# What a SAM domain-containing protein from Pleosporales asks of a minibinder

## The surface under the binder

The binder covers a patch built from two stretches of the target. One is a short run of helix that breaks into a loop and starts again as helix. The other is a tyrosine-rich segment near the end of a later loop and the start of the helix that follows. Together they offer a polar rim, some aromatic surface, a proline and an acidic residue. The target is a SAM domain-containing protein from Pleosporales, and the binder is a small helical protein of 81 residues.

Target sequence: MSFRALPQSADRKTLFAKLGLNDQVHRLMLEEAARSRDRLSIDPQNLTPHAKSNARVAQPYKWDQLSEMAKYSAQKDLAKYASEYTKPYYEQGWWTNGDNEENWVARWYLWHSFRYRDNRDNRGQVCE

Starting design: SPEEERQKILNLLQFELLIELLKQDTDAEMQAVYDAFMAANAKYINSEEAIAAFQQFFQMMLRYKRKEREKEAAATGVPPQ

The predicted pose of the binder on its target:
Amino acid sequence: MSFRALPQSADRKTLFAKLGLNDQVHRLMLEEAARSRDRLSIDPQNLTPHAKSNARVAQPYKWDQLSEMAKYSAQKDLAKYASEYTKPYYEQGWWTNGDNEENWVARWYLWHSFRYRDNRDNRGQVCE
Amino acid sequence: SPEEERQKILNLLQFELLIELLKQDTDAEMQAVYDAFMAANAKYINSEEAIAAFQQFFQMMLRYKRKEREKEAAATGVPPQ
Repeated sequence: MSFRALPQSADRKTLFAKLGLNDQVHRLMLEEAARSRDRLSIDPQNLTPHAKSNARVAQPYKWDQLSEMAKYSAQKDLAKYASEYTKPYYEQGWWTNGDNEENWVARWYLWHSFRYRDNRDNRGQVCE
Repeated sequence: SPEEERQKILNLLQFELLIELLKQDTDAEMQAVYDAFMAANAKYINSEEAIAAFQQFFQMMLRYKRKEREKEAAATGVPPQ
């Protein structure tokens, strides 16, 4: 039977059921992903060419402003350098997408780290 | 809530089991740790759902540790256990 990667938009309950996660490991993975997000968000070399040419683009960079190459590299690094407690769960996430090896677990945590940051910042704004 | 407290206990137990399984080097050592852990915590791990979840977790850890031993054997030329 083919294994199907979860989309990055999958809810937490589905993620937990598929990986057999517990809250302690989940919290550690969120912390690791937040640090990866912060590193990814400040380096202008990670921007798409279009975003690099846009003077209004400012740190911290948004998910859609970052190149897919930078995102794939960040996903691989997140999974590869994961702590001993989180690595067993990231190891379940490897799959081949075309010519690229990707990690859907790492992508889930990385994308949600951006989403949580960006939603938190929006909630702190009144009438923008 | 009582259900939230039960789930918190089960989450902590799974994390403790994770830590103990990571210390083991062979399937036999892992099985012994698992069997002792399940017996020692039977008053908490006592529903069909909880038992199945811990069994699934244990199988995941066996696969992970086997793969890690295979990687180490390839790097050093020593056969995995």

On the target, the first stretch runs from Ala17 to Val25, with Gly20, Leu21 and Asn22 in the loop. The second runs from Glu84 to Gln92. Helix 1 of the binder lies over both: Asn11, Leu12, Gln14 and Phe15 face the first stretch, while Leu18, Ile19 and Leu22 face target Tyr85. Helix 3 of the binder covers the second, with Met60, Met61 and Tyr64 around target Pro88 and Lys71 in a salt bridge with target Glu91.

All structures here are computed models, and whether a change helps or hurts binding is likewise a computational prediction that no experiment has confirmed.

Each mutant is compared with the parent sequence, meaning the best design so far. Where a model gives no trustworthy placement, only the parent's contacts can be described.

## N11E + Q14K + L18M + L22A

This mutant makes four changes along helix 1, and is expected to reduce affinity strongly. In the parent sequence, Asn11 touches target Asn22 and Asp23 and hydrogen-bonds to Asp23, Gln14 hydrogen-bonds to target Asn22, and Leu18 and Leu22 rest against target Tyr85. The mutant's interface cannot be placed reliably, so the fate of each contact is unknown. One likely factor is L22A, since alanine offers Tyr85 much less hydrophobic surface than leucine. The four changes are not separated, and the parent sequence stays as it is.

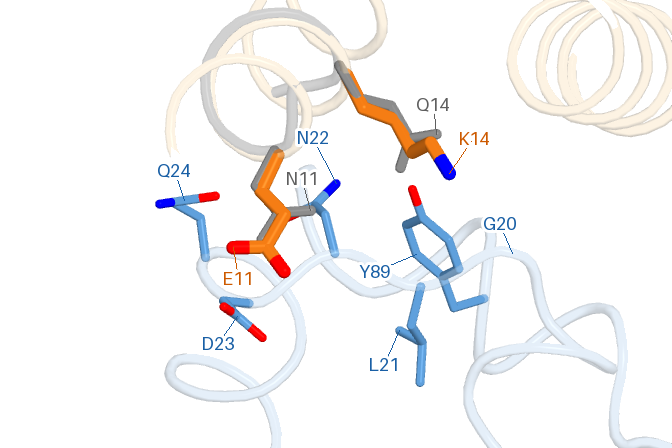
Close-up of N11E and Q14K on the parent's pose, with the old side chains gray, the new ones orange and target residues including Asn22, Asp23 and Gln24 blue. Dashes in these pictures mark polar contacts in a single prediction; the text follows the consensus of the predictions, so the two can differ.

## L12F + Q14K + F15L + F57K

Three changes on helix 1 are joined here by one on helix 3. Predicted affinity is far lower than for the parent sequence. Leu12 originally contacts target Gln24, and Phe15 covers Gln24, Val25 and Leu28 of the target. Phe57 lies only at the edge of target Tyr89. No dependable pose emerges for the mutant. F57K may contribute by putting a charge where an aromatic ring had been, but the set as a whole carries the result. The parent sequence is kept.

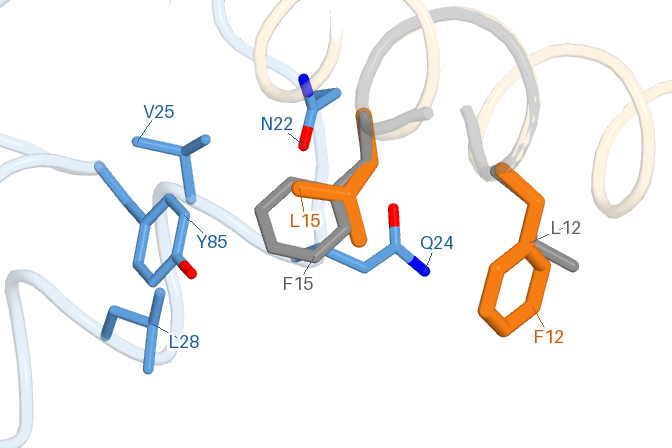
Close-up of L12F and F15L on the parent's pose, with target Asn22, Gln24, Val25, Leu28 and Tyr85.

## N11S + F15N + Y64L + K71Y

This mutant changes two residues on each of the binder's contact helices. It is expected to reduce affinity by a large margin. Besides the helix 1 contacts already described, the parent sequence has Tyr64 against target Pro88 and Glu91, and Lys71 paired with Glu91. Tyrosine at position 71 carries no positive charge, so it cannot replace that salt bridge, which probably hurts. How much the other three changes matter is unclear, because the model does not settle on an interface. Nothing is carried forward.

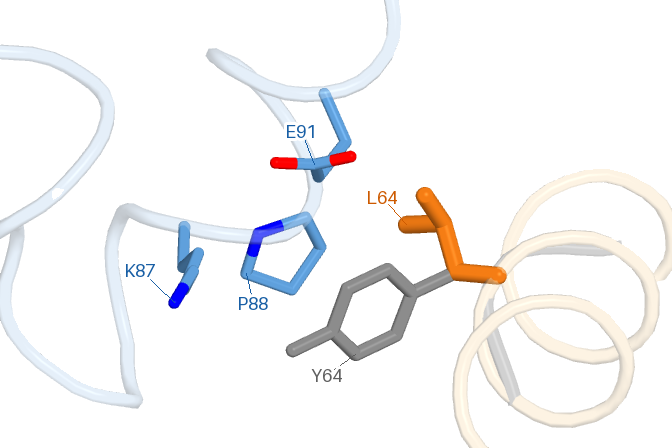
Close-up of Y64L on the parent's pose, with target Lys87, Pro88 and Glu91.

## L12V + Q14M + F57D

Here valine replaces Leu12, methionine replaces Gln14 and aspartate replaces Phe57. Predicted affinity is again far lower. The parent's Leu12 sits on target Gln24, Gln14 hydrogen-bonds to target Asn22, and Phe57 grazes target Tyr89. Methionine cannot make the hydrogen bond that glutamine's side chain makes, which may be part of the loss. The new side chains have no reliable placement, and the three effects cannot be told apart. The parent sequence remains the starting design.

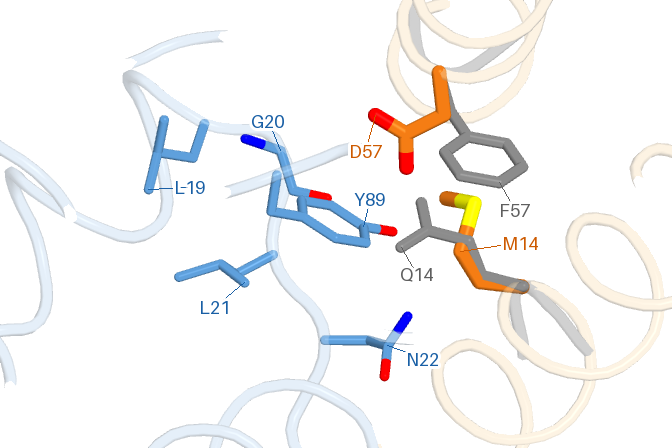
Close-up of Q14M and F57D on the parent's pose, with target Leu19, Gly20, Leu21, Asn22 and Tyr89.

## N11D + A42S + E48P + Q55E

This mutant changes one contact residue on helix 1, one residue on helix 2 and two on helix 3. It is expected to enhance affinity, and all four changes are carried into the parent sequence. Asp11 still rests on target Asn22, but the hydrogen bond to target Asp23 is gone, and two negative charges now lie near each other. Positions 42, 48 and 55 have no steady target contact before or after. The contacts therefore do not explain the gain, and it cannot be assigned to any one change.

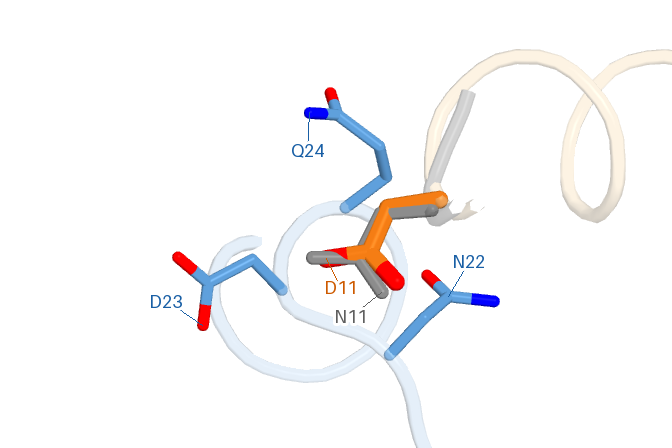
Close-up of N11D, with target Asn22, Asp23 and Gln24.

## L22N + Q56A + M60Q

One change falls on helix 1 and two on helix 3. Predicted affinity is much lower than for the new parent sequence. There, Leu22 touches target Glu84 and Tyr85, and Met60 covers target Pro88 and Tyr89; Gln56 has no steady contact. Both contact residues become polar amides, which are probably poorer partners for the rings of Tyr85, Pro88 and Tyr89. The model offers no firm interface for the mutant, so this remains an inference about the pair. The parent sequence does not change.

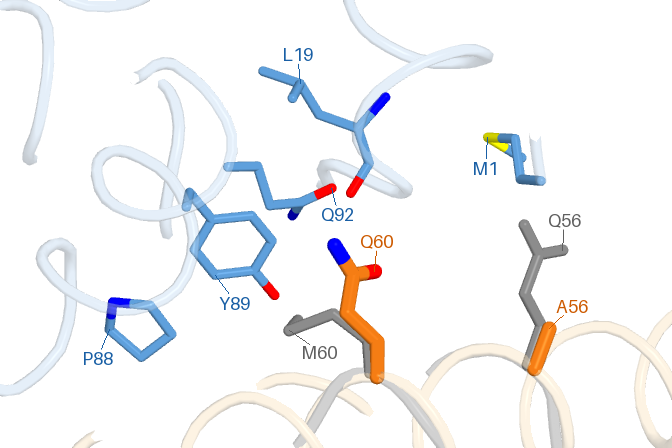
Close-up of M60Q and Q56A on the parent's pose, with target Met1, Leu19, Pro88, Tyr89 and Gln92.

## D11N + I19K + K71R

This mutant returns position 11 to asparagine, places lysine at position 19 and swaps one basic residue for another at position 71. Predicted affinity is essentially unchanged, so the parent sequence is kept. Asn11 still touches target Asn22, without the nearby like charge of Asp23. Lys19 keeps contact with target Tyr85, perhaps through the long hydrocarbon part of its side chain. Arg71 preserves the salt bridge with target Glu91, as its positive charge would suggest. Opposing small effects could still be hidden within the set.

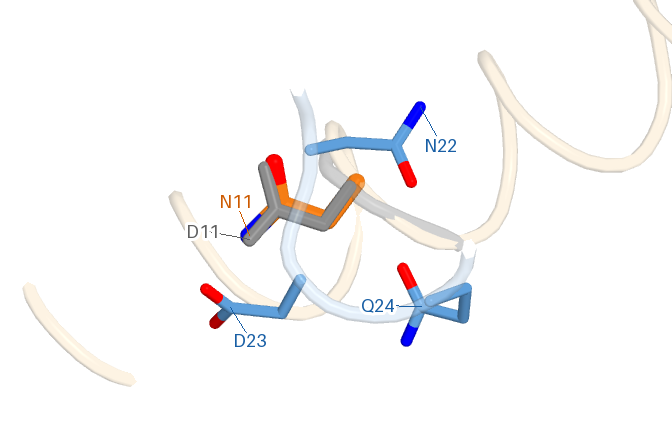
Close-up of D11N, with target Asn22, Asp23 and Gln24.

## Q14K + E16K + M30Q

Two residues on helix 1 become lysine, and Met30 on helix 2 becomes glutamine. The mutant's predicted affinity is higher, and it becomes the parent sequence. Lys14 gives up the hydrogen bond to target Asn22 and sits only loosely beside Gly20, Leu21 and Asn22. Positions 16 and 30 have no steady target contact in either model. Elsewhere, Leu18 gains target Tyr89 while Phe15 loses target Leu28. The extra contact at Leu18 may help, but the contacts do not single out a cause.

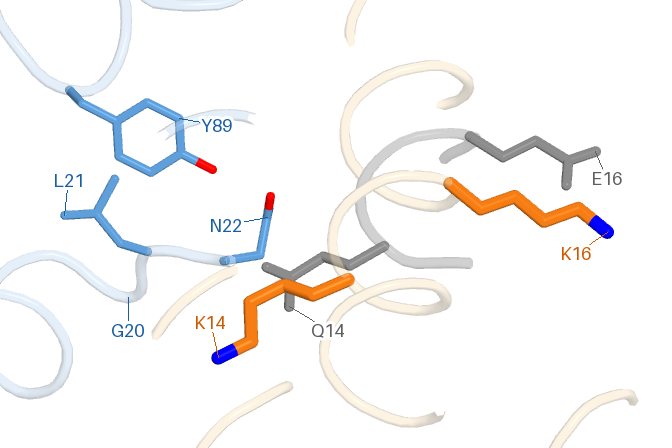
Close-up of Q14K and E16K, with target Gly20, Leu21, Asn22 and Tyr89.

## D11T + L12Y + L18F + Y64V

Three helix 1 contacts and one on helix 3 change together. The mutant is expected to reduce affinity greatly. In the parent sequence, Asp11 meets target Asn22, Leu12 meets Gln24, and Leu18 bridges Tyr85 and Tyr89. Tyr64 spans target Lys87, Pro88 and Glu91. Valine is smaller and lacks an aromatic ring, so it probably cannot cover the same ground as Tyr64. The mutant's own contacts are too uncertain to read, and the other changes may matter as much. The parent sequence stands.

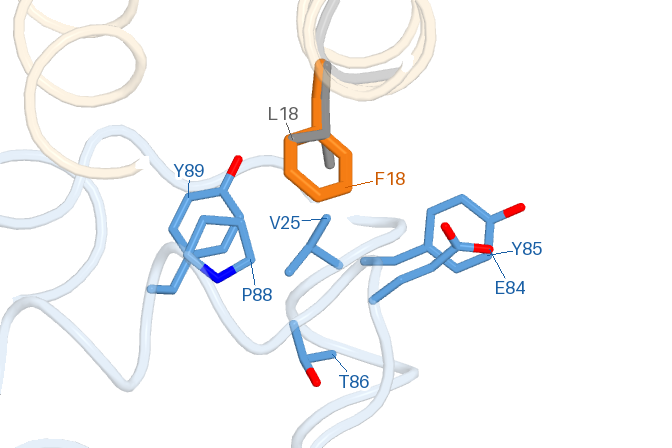
Close-up of L18F on the parent's pose, with target residues including Tyr85, Pro88 and Tyr89.

## E20L + Y34F + A53E

This mutant places one change on each of the three helices, at positions without steady target contact. Predicted affinity stays about the same, and the parent sequence is retained. The new Leu20, Phe34 and Glu53 also make no steady contact with the target. The one reported difference is that Asp11, itself unchanged, now also touches target Asp23. A flat result fits changes made away from the interface, although it says little about each one alone.

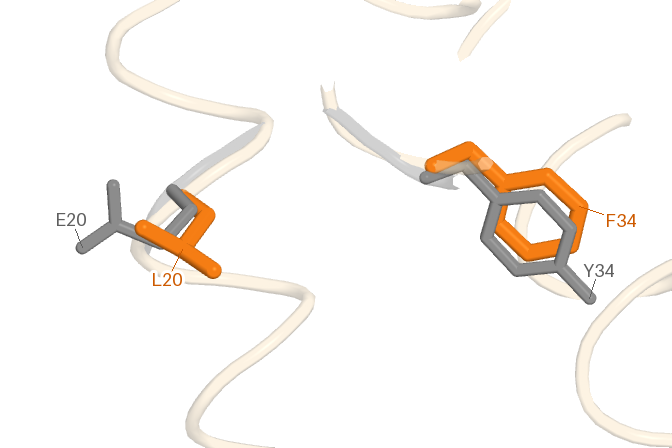
Close-up of E20L and Y34F, with no target residue near enough to be drawn.

## K14L + F15K + F57M + M61I

Two neighbors on helix 1 and two residues on helix 3 change. Predicted affinity is far lower, this time with an interface that can be read. Leu14 gains contact with target Asn22. Lys15 keeps target Gln24 but loses Asn22 and Val25, and unchanged Asp11 loses Asn22. On helix 3, Met57 has only a faint contact with target Tyr89, whereas Ile61 still sits on Pro88. Replacing the phenylalanine at 15 with a charged chain probably weakens the hydrophobic contact with Val25, but the changes are not tested separately. None is kept.

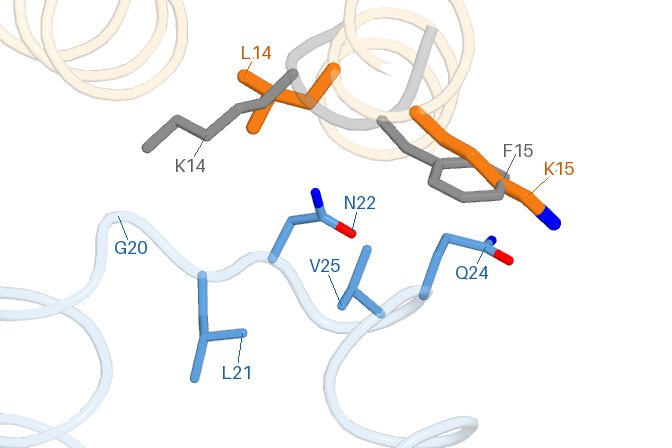
Close-up of F15K and K14L, with target Gly20, Leu21, Asn22, Gln24 and Val25.

## D11R + K14Q + Q56L

Position 11 becomes arginine, position 14 returns to glutamine, and Gln56 on helix 3 becomes leucine. The mutant is expected to reduce affinity strongly. Arg11 lies only loosely near target Asn22 and Gln24, where Asp11 had made firmer contact with Asn22. Gln14 recovers its hydrogen bond to Asn22, yet that does not rescue the set. Leu56 loses a slight contact with target Ala17 and Lys18. Arginine's much larger side chain may fit poorly at position 11. The parent sequence is unchanged.

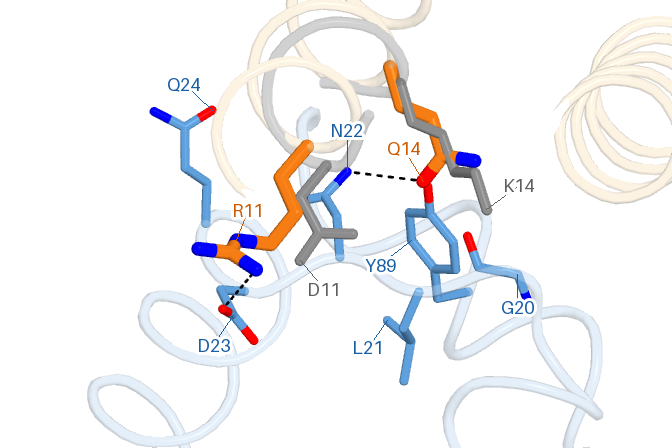
Close-up of D11R and K14Q, with target residues including Asn22, Asp23 and Gln24.

## L12M + M60L + R63Y

One helix 1 contact and two helix 3 residues change. Predicted affinity is much lower. Met12 no longer holds target Gln24. Leu60 keeps Gln92 but loses Pro88 and Tyr89, and Tyr63 loses the light touch that Arg63 had on Gln92. Leu18 also loses target Tyr89, while Leu22 gains Glu84. Leucine and methionine are both hydrophobic, so polarity does not explain the loss; shape may matter at positions 12 and 60. The parent sequence is kept.

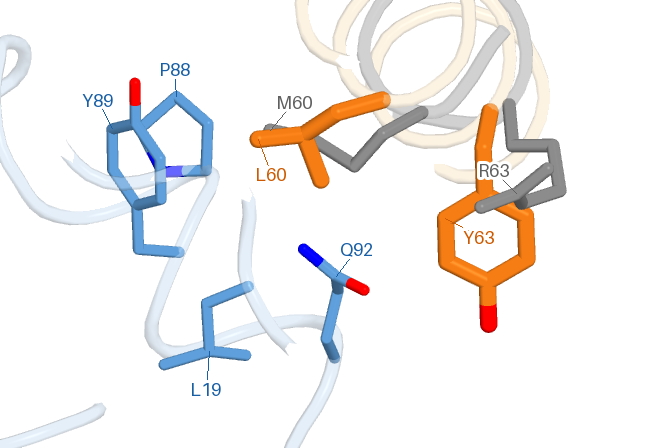
Close-up of M60L and R63Y, with target Leu19, Pro88, Tyr89 and Gln92.

## D11H + K14T + L22G + F57Y

Three changes sit on helix 1 and the fourth is on helix 3. The mutant is expected to reduce affinity by a wide margin. The parent's Leu22 rests on target Tyr85 and its Phe57 on target Tyr89, while Asp11 contacts Asn22 and Lys14 lies loosely nearby. Glycine has no side chain beyond a hydrogen, so L22G removes the hydrophobic group facing Tyr85, a probable contributor. With no secure model of the new interface, the remaining changes cannot be judged, and none is adopted.

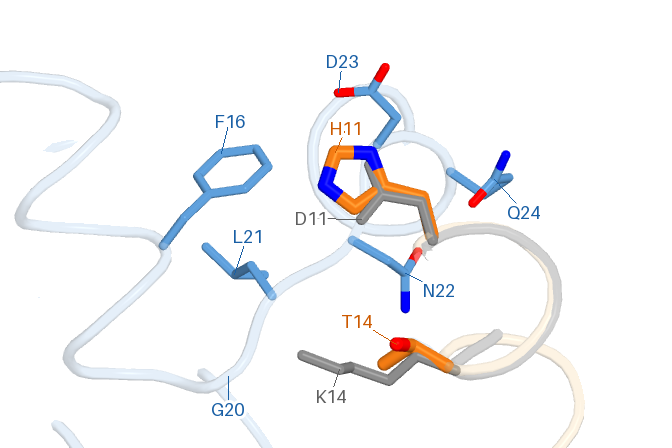
Close-up of D11H and K14T on the parent's pose, with target residues including Asn22, Asp23 and Gln24.

## L22Y + M60S + R63L

Leu22 on helix 1 becomes tyrosine, and Met60 and Arg63 on helix 3 become serine and leucine. Predicted affinity falls far below that of the parent sequence. Met60 had covered target Pro88, Tyr89 and Gln92, with Arg63 just reaching Gln92 and Leu22 against Tyr85. Serine is short and polar, so it probably leaves much of the Met60 contact unfilled. The mutant's placement is not trustworthy, and tyrosine at 22 may also be costly. The parent sequence carries on.

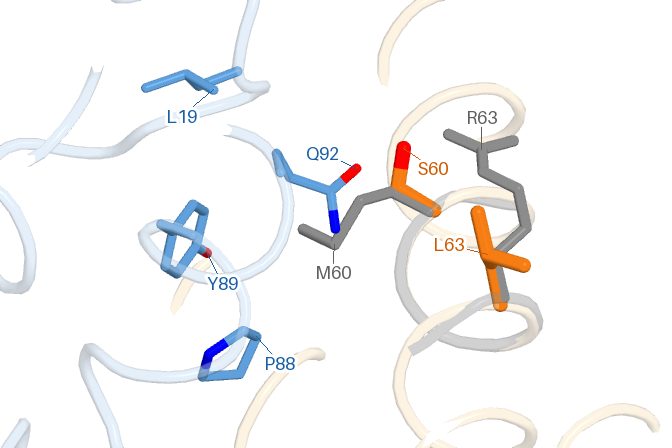
Close-up of M60S and R63L on the parent's pose, with target Leu19, Pro88, Tyr89 and Gln92.

## K14D + L18F + K71V

This mutant reverses the charge at position 14, enlarges position 18 and removes the charge at position 71. It is expected to reduce affinity severely. In the parent sequence, Lys14 lies beside the target's Gly20 to Asn22 loop, Leu18 touches Tyr85 and Tyr89, and Lys71 pairs with Glu91. Valine cannot form that salt bridge, which offers one plausible reason for the loss. No clear interface is available to separate this from the other two changes, and the parent sequence remains.

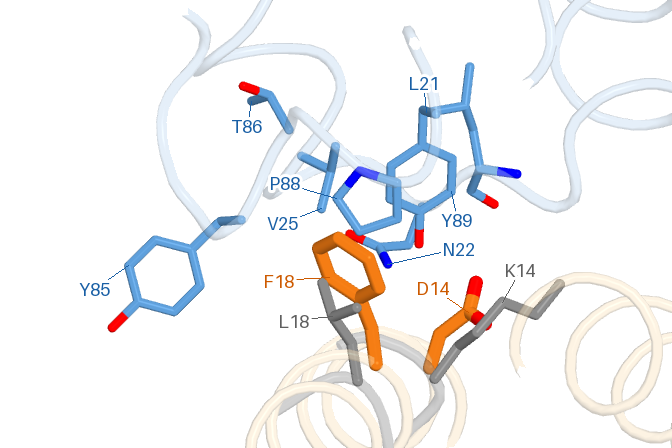
Close-up of L18F and K14D on the parent's pose, with target residues including Asn22, Tyr85 and Tyr89.

## D11Q + L12A + M60W

Two adjacent helix 1 residues change along with Met60 on helix 3. Predicted affinity is far lower. Asp11 and Leu12 had contacted target Asn22 and Gln24, and Met60 had covered Pro88, Tyr89 and Gln92. Alanine leaves less side chain to reach Gln24, while tryptophan is bulkier than methionine and may not fit in its place. The model gives no reliable view of either substitution, so the balance between them is open. The parent sequence is not altered.

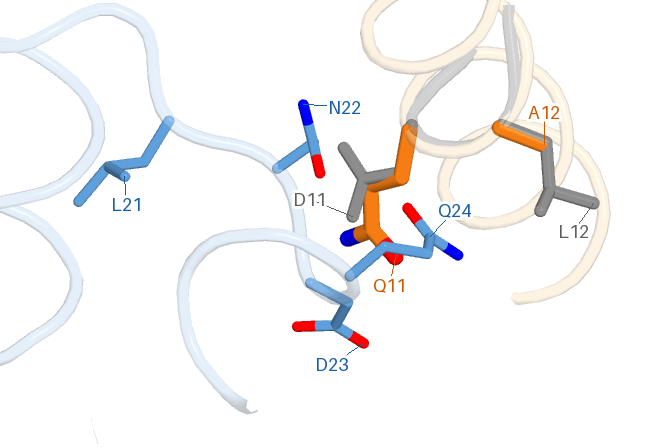
Close-up of D11Q and L12A on the parent's pose, with target Leu21, Asn22, Asp23 and Gln24.

## D11H + L18I + F57K + K71P

Two changes fall on helix 1 and two on helix 3. The mutant is expected to lower affinity sharply. The parent contacts at stake are Asp11 with target Asn22, Leu18 with Tyr85 and Tyr89, Phe57 with Tyr89, and Lys71 with Glu91. Proline is uncharged, so K71P gives up the salt bridge, probably at a cost. Whether the milder-looking L18I matters cannot be told, as the new interface is not resolved with confidence. The parent sequence holds.

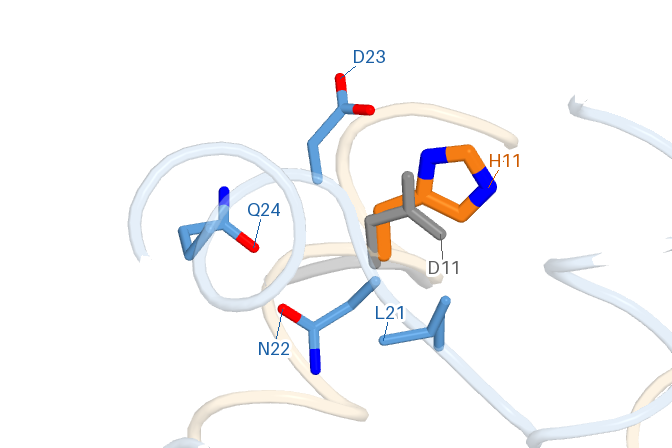
Close-up of D11H on the parent's pose, with target Leu21, Asn22, Asp23 and Gln24.

## L12Q + L18V + L22R

Three leucines on helix 1 become glutamine, valine and arginine. Predicted affinity is lower, and the parent sequence is retained. The binder takes a different pose. Gln12 has no steady contact, and Val18 moves from target Tyr85 and Tyr89 to Pro88, Glu91 and Gln92. Arg22 forms salt bridges with target Glu84 and Glu91, but also lies close to the like charge of Lys87. The new charge pairs probably do not make up for the lost leucine contacts with Tyr85, Tyr89 and Gln24.

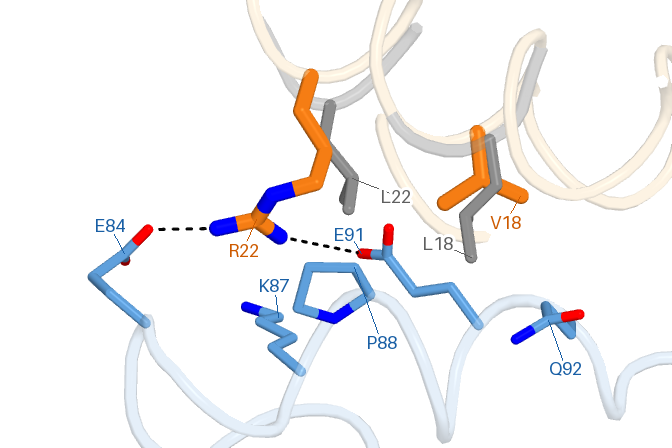
Close-up of L22R and L18V on the new pose, with the old binder laid over it and target Glu84, Lys87, Pro88, Glu91 and Gln92 shown.

## The best design

The best design is the parent sequence formed by Q14K + E16K + M30Q on top of N11D + A42S + E48P + Q55E. Its predicted affinity is higher than that of the starting design, and its modelled interface is confident.

Final design: SPEEERQKILDLLKFKLLIELLKQDTDAEQQAVYDAFMAANSKYINSPEAIAAFEQFFQMMLRYKRKEREKEAAATGVPPQ

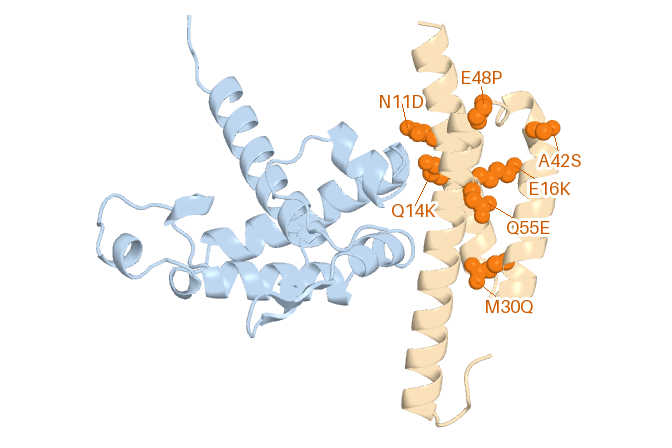
The whole final complex, with the target pale blue, the binder pale orange and the side chains that differ from the start shown as orange spheres.

## What this target wants from a binder

The predictions favor a hydrophobic face on helix 1. Leu12 sits on target Gln24, Phe15 on Asn22, Gln24 and Val25, and Leu18 and Leu22 on the tyrosine surface. Every replacement tried at these four positions belongs to a mutant with lower predicted affinity, including other hydrophobic residues at 12, 15 and 18. Since the changes came in groups, this supports keeping the originals without proving that each is essential. Position 19 is more forgiving: lysine keeps the contact with Tyr85 in a mutant with unchanged predicted affinity.

On helix 3, the favored pattern is Phe57 against target Tyr89, Met60 over Pro88, Tyr89 and Gln92, and Tyr64 beside Lys87, Pro88 and Glu91. Polar, charged, smaller or bulkier replacements here all occur in losing sets. Position 71 wants a positive charge for target Glu91: arginine is tolerated alongside other changes, while tyrosine, valine and proline appear only in mutants that fare much worse.

At the polar rim, position 11 accepts asparagine or aspartate near target Asn22, whereas longer, basic or other small polar choices accompany losses. Position 14 does not seem to need its hydrogen bond to Asn22, because lysine is part of the best design without it. Lysine also occurs there in losing sets, so its own effect is unsettled.

The main things to avoid are stripping bulk from the leucine positions, placing charge at 57, and removing the positive charge at 71. Changes away from the interface can accompany gains that the contacts do not explain, so they merit testing one at a time.